User: An arginine stands out among the largely nonpolar helices and strands of this site on an Actinomycetota bacterium's stress-response A/B barrel domain-containing protein. The binder is a nanobody, numbered sequentially.

Target: MLEHVVLFRLPPGQLAGLDGFISALKQFLGECGDIVESRVVGDLGLRAANDRAYHVMAVIRFEDAASFLDYVGSEAHQTFLRDVIRARNVALAGIQVPSKTLEC

Starting binder: QVQLVESGGGLVQAGGSLRLSCAASGSSISSFIPGWYRQAPGKQRELVAAILFNGDLIYADSVKGRFTISRDNAKNTVYLQMNSLKPGDTAVYYCNLLSATDIDSPRYWGQGTQVTVSS

Co-folded model of the target and the binder:
Amino acid sequence: MLEHVVLFRLPPGQLAGLDGFISALKQFLGECGDIVESRVVGDLGLRAANDRAYHVMAVIRFEDAASFLDYVGSEAHQTFLRDVIRARNVALAGIQVPSKTLEC
Amino acid sequence: QVQLVESGGGLVQAGGSLRLSCAASGSSISSFIPGWYRQAPGKQRELVAAILFNGDLIYADSVKGRFTISRDNAKNTVYLQMNSLKPGDTAVYYCNLLSATDIDSPRYWGQGTQVTVSS
């Protein structure tokens, strides 16, 4: 099991579209056949925002690296990146980590 | 435009070996995650093997210990060595190059090469 964790930042002046972005993201993830489960959450707004603050986090769980590669190369993923991320100039940062986290 | 041409498929007896080659042109394979997929009749295409950017190799459980993926960047070629072949390995084998960063052309596929394993 691995998790793909992605942070999304909408451009300044487009925050009114945040709910629409979250809906598009959830719809896209629902179209993916390789995902074990996913979680999409908004930032709580507990710190002062600036131009670099992220607005949305997605945590996407995959069975293995093969499933993640299928997701990255899928038509649904390509369409989402082109029609939502690039088209709306959404910034993102991502990491892939083991699902089993530290229990200290 | 990246073009991929597979070769080395054919008919082989169970227990035998084949070596598939995938010659790439139009771009260096070092810019991609190279992989082999296969599709048997009536089944979905499945990943057989891939080389990750960190050099790690991933294999389908059904082929571990029998198949080896490799590459030769100087020849711009990806290989799949298939040993101890079983009738269940019968499929069309496809070479694939995946880019995580080029959303206009994220994947390239070859036309496929048939592998048939007789009992």
């Amino acid at each position: 099991m691995l998790e793909h964790v992605v942070l999304f930042r909408l451009p300044p002046g487009q925050l009114a579209g945040l709910d629409g972005f979250i809906s598009a993201l959830k719809q896209f993830l629902g179209e993916c056949g390789d995902i074990v489960e996913s979680r999409v959450v908004g930032d709580l707004g507990l710190r002062a925002a600036n131009d670099r603050a992220y607005h949305v986090m997605a945590v996407i769980r995959f069975e293995d690296a093969a499933s993640f590669l299928d997701y990255v190369g899928s038509e649904a993923h390509q369409t989402f990146l082109r029609d939502v991320i690039r088209a709306r100039n959404v910034a993102l940062a991502g990491i892939q980590v083991p699902s089993k986290t530290l229990e200290c | 435009q990246v073009q991929l041409v597979e070769s080395g498929g054919g008919l082989v007896q169970a227990g035998g070996s084949l070596r598939l080659s995938c010659a790439a042109s139009g771009s260096s394979i070092s810019s991609f995650i190279p992989g082999w997929y296969r599709q048997a009749p009536g089944k979905q295409r499945e990943l057989v093997a891939a080389i990750l950017f960190n050099g790690d190799l991933i294999y389908a459980d059904s082929v571990k210990g029998r198949f080896t993926i490799s590459r030769d960047n100087a020849k711009n070629t990806v290989y799949l060595q298939m040993n101890s072949l079983k009738p269940g390995d019968t499929a069309v084998y496809y070479c694939n190059l995946l880019s995580a960063t080029d959303i206009d052309s994220p994947r390239y596929w070859g036309q496929g090469t048939q592998v048939t394993v007789s009992s």

How should I read the results?

Advisor: All structures and binding effects here are computed, not measured. Each design is compared with the template, the best design so far.

User: In the binder's CDR2, Ala50 grazes the target's Leu69 and Leu52 rests on it; CDR3's Asp104 forms a salt bridge with the target's Arg86. Does A50I+L52I+D104N help or hurt?

Advisor: It is predicted to hurt, and no reliable pose emerges. Asparagine lacks the charge for the bridge, but any of the three substitutions could be responsible.

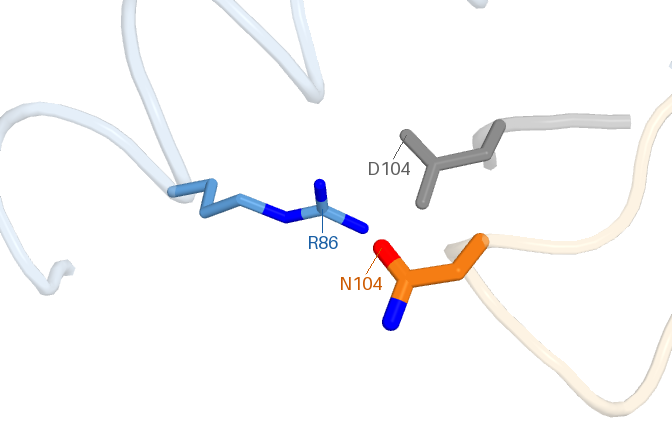
D104N overlaid on the template's pose near Arg86, with the old side chain gray, the new orange and target residues blue. Only one of the repeated predictions is pictured each time, with dashes for its possible hydrogen bonds; only those that persist from model to model count as bonds in the text.

User: CDR2's Ile58 sits against the target's Ala65. Is the binder worse after I58F+D104E?

Advisor: Yes, it is predicted to bind worse. Its placement is uncertain, so the cause is unclear, though keeping a negative charge at 104 evidently isn't enough.

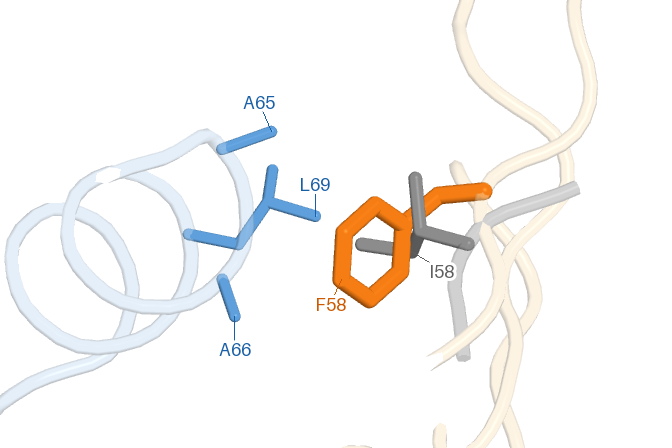
I58F beside the target's Ala65, Ala66 and Leu69.

User: CDR3's Leu98 lies against the target's Leu69 and Val72. Does A50P+L98I reduce binding?

Advisor: Yes, the model says so, and finds no convincing pose. Proline may distort the backbone, or isoleucine's earlier branching may fit poorly.

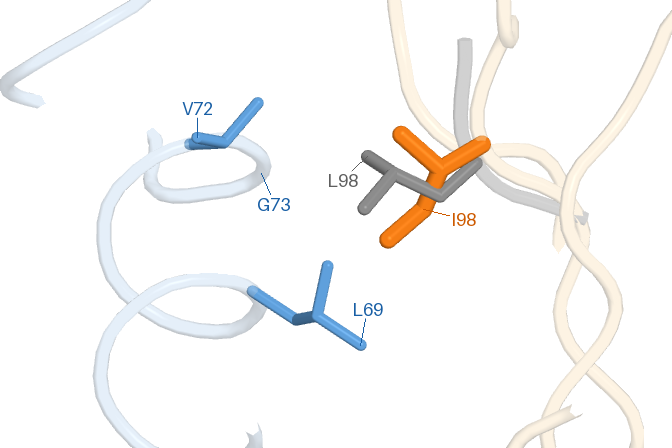
L98I overlaid on the template's pose near Leu69, Val72 and Gly73.

User: Does D104Y alone, giving up the Arg86 salt bridge, tighten or loosen the modelled complex?

Advisor: It tightens it, and this becomes the template. Tyr104 lies against the target's Leu81, Ile85 and Arg86, suggesting that covering nonpolar surface outweighs pairing charges. The binder's Ile103 trades Arg86 for Leu92, and Leu98 leaves Leu69.

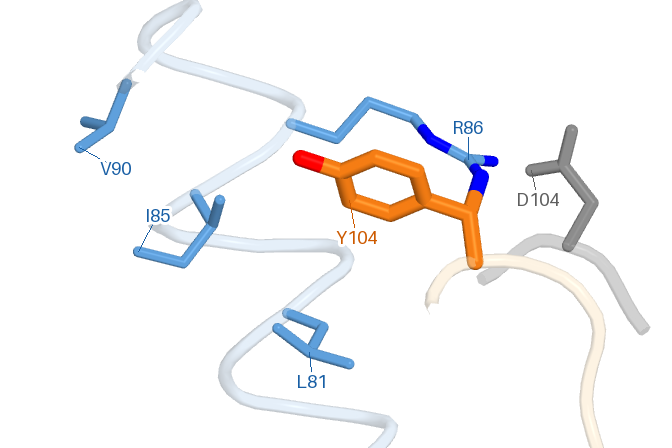
D104Y near Leu81, Ile85 and Arg86, with the old binder overlaid on the new pose.

User: Leu98 now touches Val72, and Ile103 touches Leu81 and Leu92. The binder's Arg107 rests on the target's Gly73 and hydrogen-bonds to Leu69's backbone. Does L98T+I103L+R107Y hurt binding?

Advisor: Yes, in the prediction. With three contacting residues changed and no dependable pose, the cause stays open.

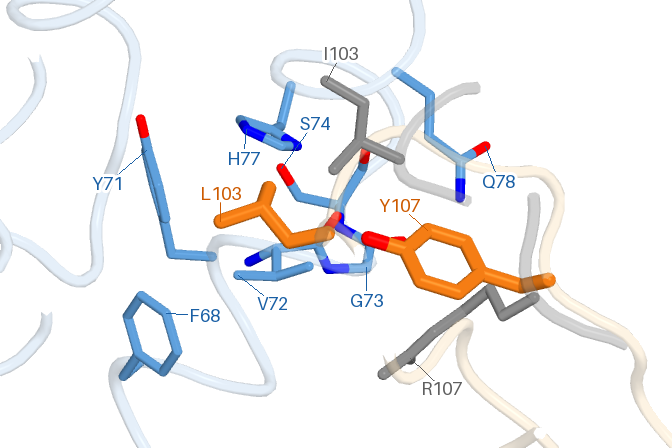
R107Y and I103L overlaid on the template's pose, with Val72, Gly73 and Gln78.

User: Any binding penalty from L98S alone, at that Val72 contact?

Advisor: Yes, a large predicted penalty, with no trustworthy pose. Small, polar serine probably cannot replace leucine's hydrophobic fit against the helix.

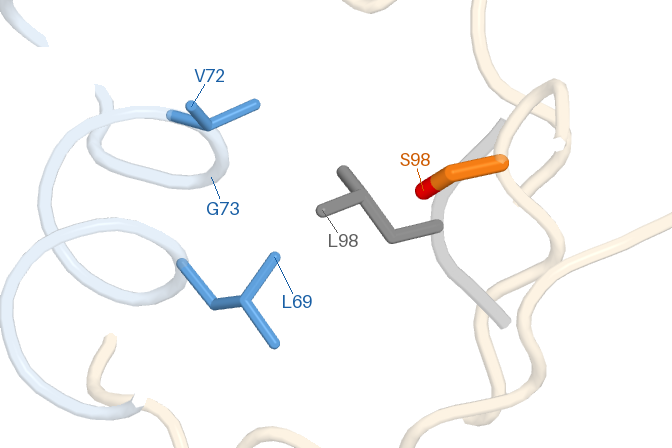
L98S beside the target's Leu69, Val72 and Gly73.

User: Ile58 contacts the target's Ala65 and Ala66, while CDR3's Pro106 brushes Gln78. Does I58W+P106A help or hurt?

Advisor: It helps in the model, and both carry forward. Trp58 rests on Ala66, whose small side chain may leave room for a broad ring; Ala106 still only brushes Gln78. Leu98 regains Leu69 as Leu52 loses it. Ile103 trades Leu81 and Leu92 for Ile85, and its backbone hydrogen-bonds to Arg86. Either substitution could drive the gain.

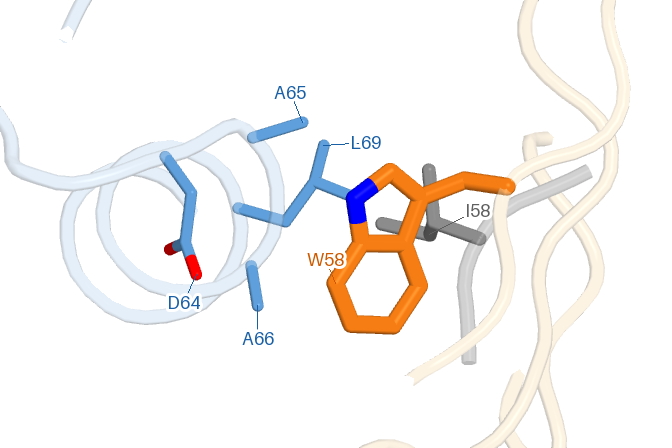
I58W beside the target's Ala65, Ala66 and Leu69.

User: CDR2's Phe53 has no lasting target contact. In CDR3, Ala100 skims Val72, and Asp102 skims Leu81 and Leu92. Is the binder worse after F53Y+A100T+D102M?

Advisor: No, it is predicted to bind better and becomes the template. Met102 reaches the target's His4, Val6, Leu92 and Gly94, a strand surface that plausibly suits a flexible nonpolar chain better than a carboxylate. Thr100 takes over Val72 from Leu98, and Tyr53 stays clear. Their separate contributions are unknown.

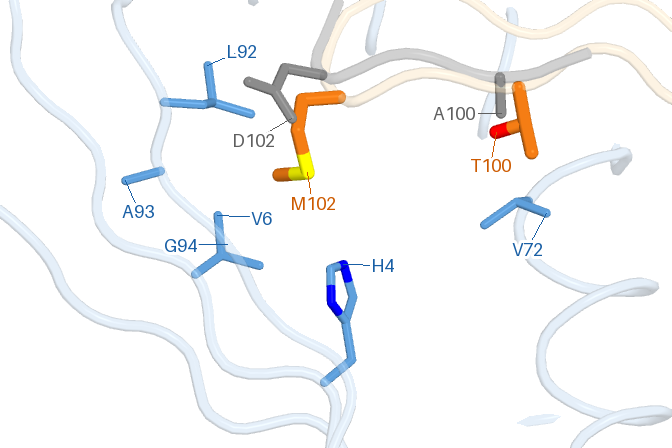
D102M and A100T with the target's His4, Val6, Val72, Leu92 and Gly94.

User: Ile103 holds Ile85 and Arg86, and Ala106 is just within reach of Gln78. Does I103Y+A106L reduce binding?

Advisor: No, predicted binding increases, and both join the template. Tyr103 keeps those contacts, settles against Leu92 and hydrogen-bonds to its backbone, while Tyr104 gains contact with Arg86. Leu106 makes no stable contact, so tyrosine's ring and hydroxyl are the likelier, though unproven, cause.

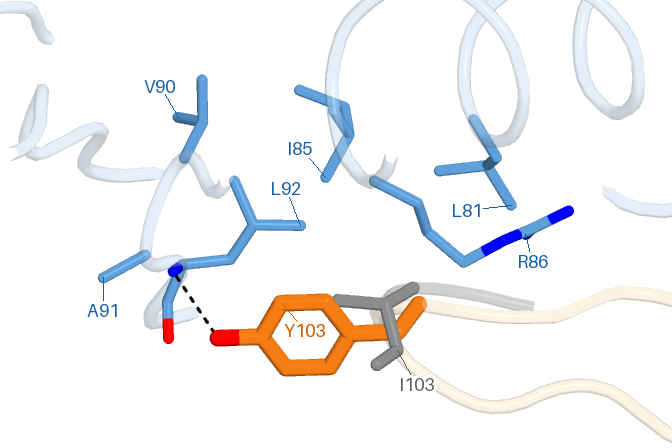
I103Y among the target's Ile85, Arg86 and Leu92.

User: Leu98 rests on Leu69, and Tyr103 bonds to Leu92's backbone. Does L98V+Y103F tighten or loosen the modelled complex?

Advisor: It loosens it greatly. Val98 only grazes Val72. Phe103 retains the nonpolar contacts but has no hydroxyl for the Leu92 bond. Both losses may matter, despite a new salt bridge from Arg107 to the target's Asp70.

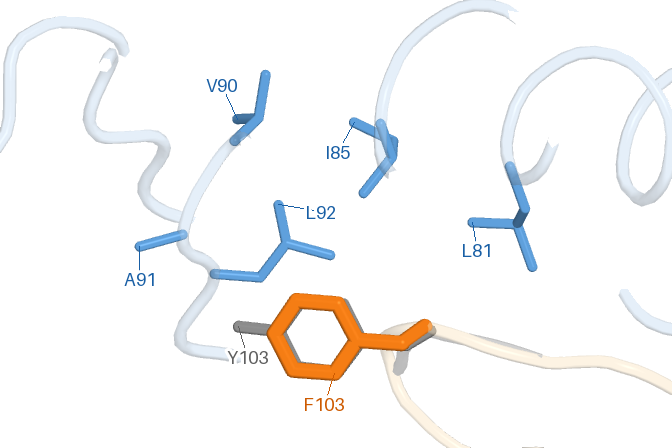
Y103F near the target's Ile85 and Leu92.

User: Leu52 hardly reaches Leu69, Tyr103 spans Ile85 and Leu92, and Tyr104 leans on Arg86. Does L52Y+Y103F+Y104W hurt binding?

Advisor: Yes, predicted binding suffers badly. Tyr52 gains Ala65 and Leu69, but Phe103 loses Ile85 and the Leu92 hydrogen bond, and Trp104 merely skims Leu81 and Arg86. The CDR3 losses appear to outweigh the CDR2 gain.

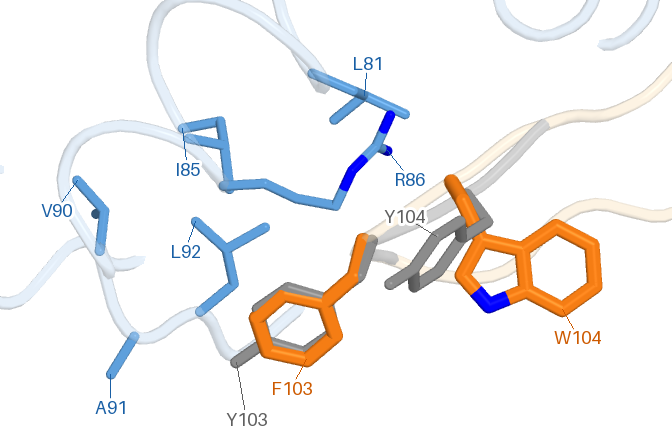
Y103F and Y104W with the target's Leu81, Ile85, Arg86 and Leu92.

User: Trp58 covers Ala66, and Tyr103 contacts Ile85, Arg86 and Leu92. Any penalty from reverting both with W58I+Y103I?

Advisor: Yes, the model shows a penalty. Ile58 touches Ala65 and Ala66, and the binder's Ile33 meets Leu69, but Ile103 retains only its backbone bond to Arg86. Its shorter reach is a plausible cause.

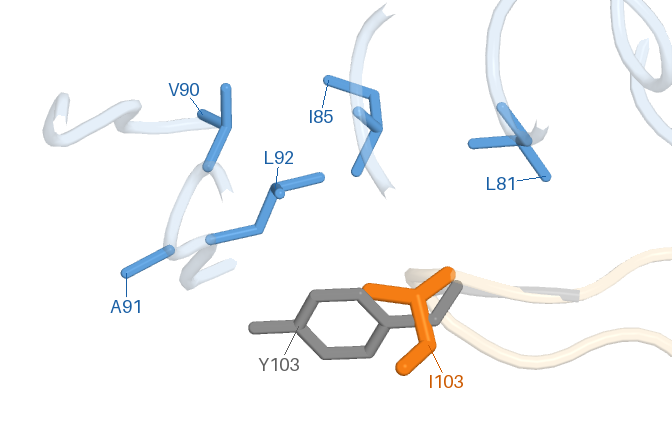
Y103I near the target's Ile85 and Leu92.

User: Thr100 sits on Val72. Does T100P+Y103V, which also replaces the ring against Ile85 and Leu92, help or hurt?

Advisor: It is predicted to hurt considerably. Pro100 loses Val72, and Val103 keeps just the Arg86 backbone bond. Other binder residues gain contacts, Ile33 with Leu69, Leu98 with Val72 and Ser105 with Gln78, but apparently cannot compensate.

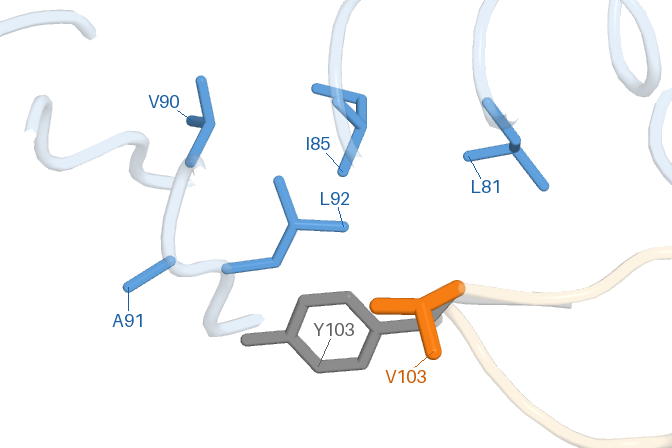
Y103V near the target's Ile85 and Leu92.

User: Leu98 touches Leu69, and CDR3's Ser105 hydrogen-bonds to Val72's backbone. Is the binder worse after L98Y+S105G?

Advisor: Yes, it is predicted to bind far worse, and no credible pose appears. Tyrosine may crowd the helix, while glycine removes a hydroxyl and could make the loop too flexible.

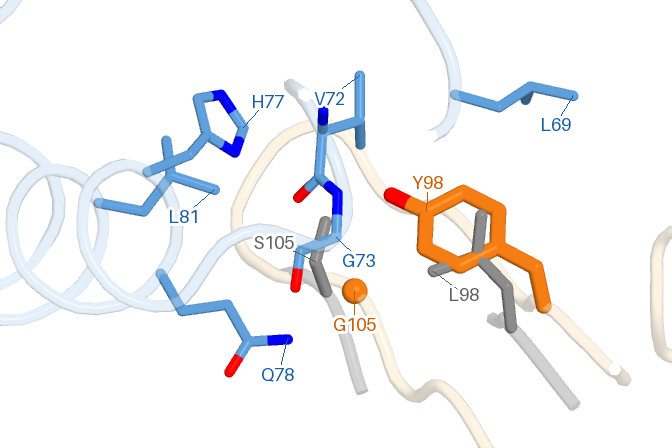
L98Y and S105G with the target's Leu69, Val72 and Gly73.

User: Trp58 and Tyr104 rest on Ala66 and Arg86, respectively. Does W58K+Y104Q reduce binding?

Advisor: Yes, computed binding falls. Lys58 finds no lasting partner, and Gln104 scarcely reaches Leu81 and Arg86. Tyr103 picks up the target's Ala91, but the binder's framework Tyr37 loses its hydrogen bond to Asp70. Flexible polar chains probably cover these surfaces less well than rings.

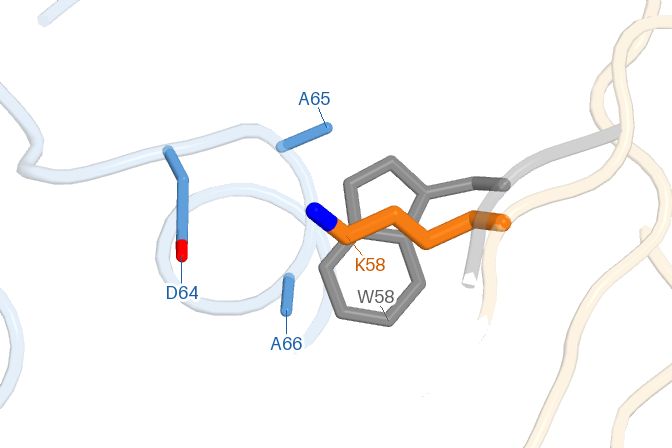
W58K beside the target's Asp64, Ala65 and Ala66.

User: Arg107 lies on Gly73 and bonds to Leu69's backbone. Does R107N tighten or loosen the modelled complex?

Advisor: Neither; it is about the same, and the template keeps arginine. Asn107 also lies on Gly73 and bonds to that residue's backbone instead, while Ile33 meets Leu69. The positive charge seems dispensable.

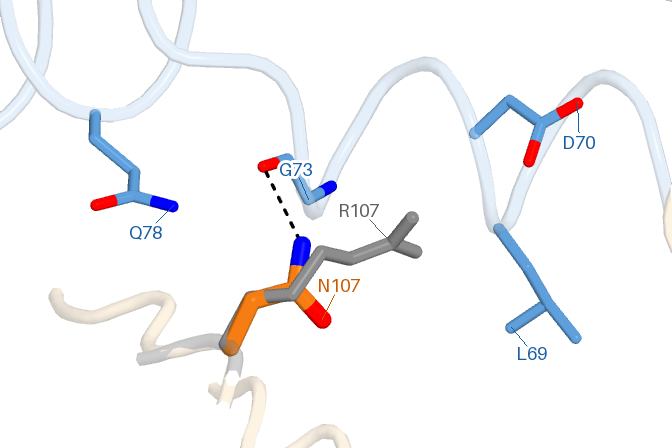
R107N beside the target's Leu69, Asp70 and Gly73.

User: Leu52 only skims Leu69, while Tyr103 both touches Leu92 and bonds to it. Does L52V+Y103R hurt binding?

Advisor: Yes, severely in the model. Val52 loses touch with the target. Arg103 keeps Ile85 and the Arg86 bond but abandons Leu92, bonding to the backbone of the target's Val90 instead. A positive charge near Arg86 may also be unwelcome.

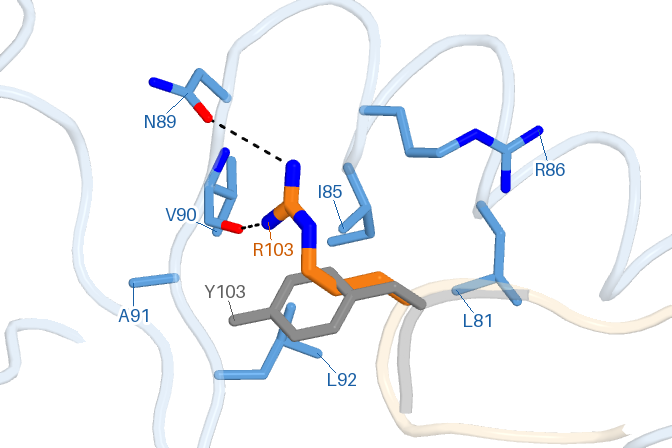
Y103R among the target's Ile85, Arg86, Val90 and Leu92.

User: Which design comes out best, and what does this target want?

Advisor: The best carries F53Y+I58W+A100T+D102M+I103Y+D104Y+P106L. It is predicted to bind far better than the start, with a confidently modelled interface.

Its sequence: QVQLVESGGGLVQAGGSLRLSCAASGSSISSFIPGWYRQAPGKQRELVAAILYNGDLWYADSVKGRFTISRDNAKNTVYLQMNSLKPGDTAVYYCNLLSTTMYYSLRYWGQGTQVTVSS

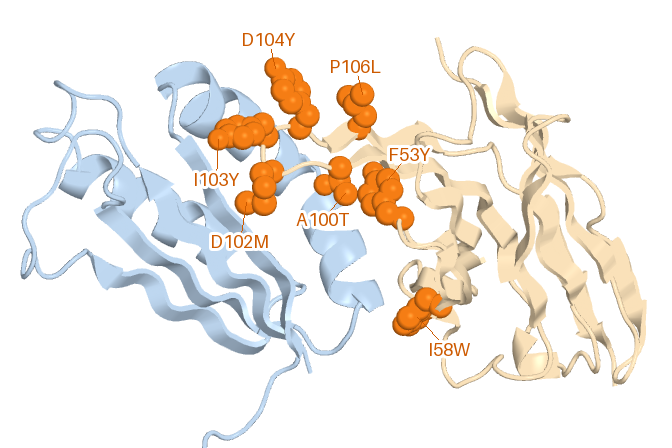
The final complex, with the target pale blue, the binder pale orange and side chains changed from the start as orange spheres.

The predictions favor a CDR3 that covers nonpolar surface and hydrogen-bonds to the target's backbone: Leu98 on Leu69, Thr100 on Val72, Met102 on the strands, Tyr103 against Ile85 and Leu92, and Tyr104 on Arg86. Ser105 and either arginine or asparagine at 107 bond to the helix backbone. Outside CDR3, Trp58 and framework Leu47 cover Ala66, and Tyr37 bonds to Asp70.

The predictions disfavor aspartate at 104 relative to tyrosine, and exchanging the rings at 58 and 104 for flexible polar chains. Every design replacing Leu98 or Tyr103 fares worse. Only substitutions at 98, 104 and 107 appear alone, so the other preferences are inferred from combinations.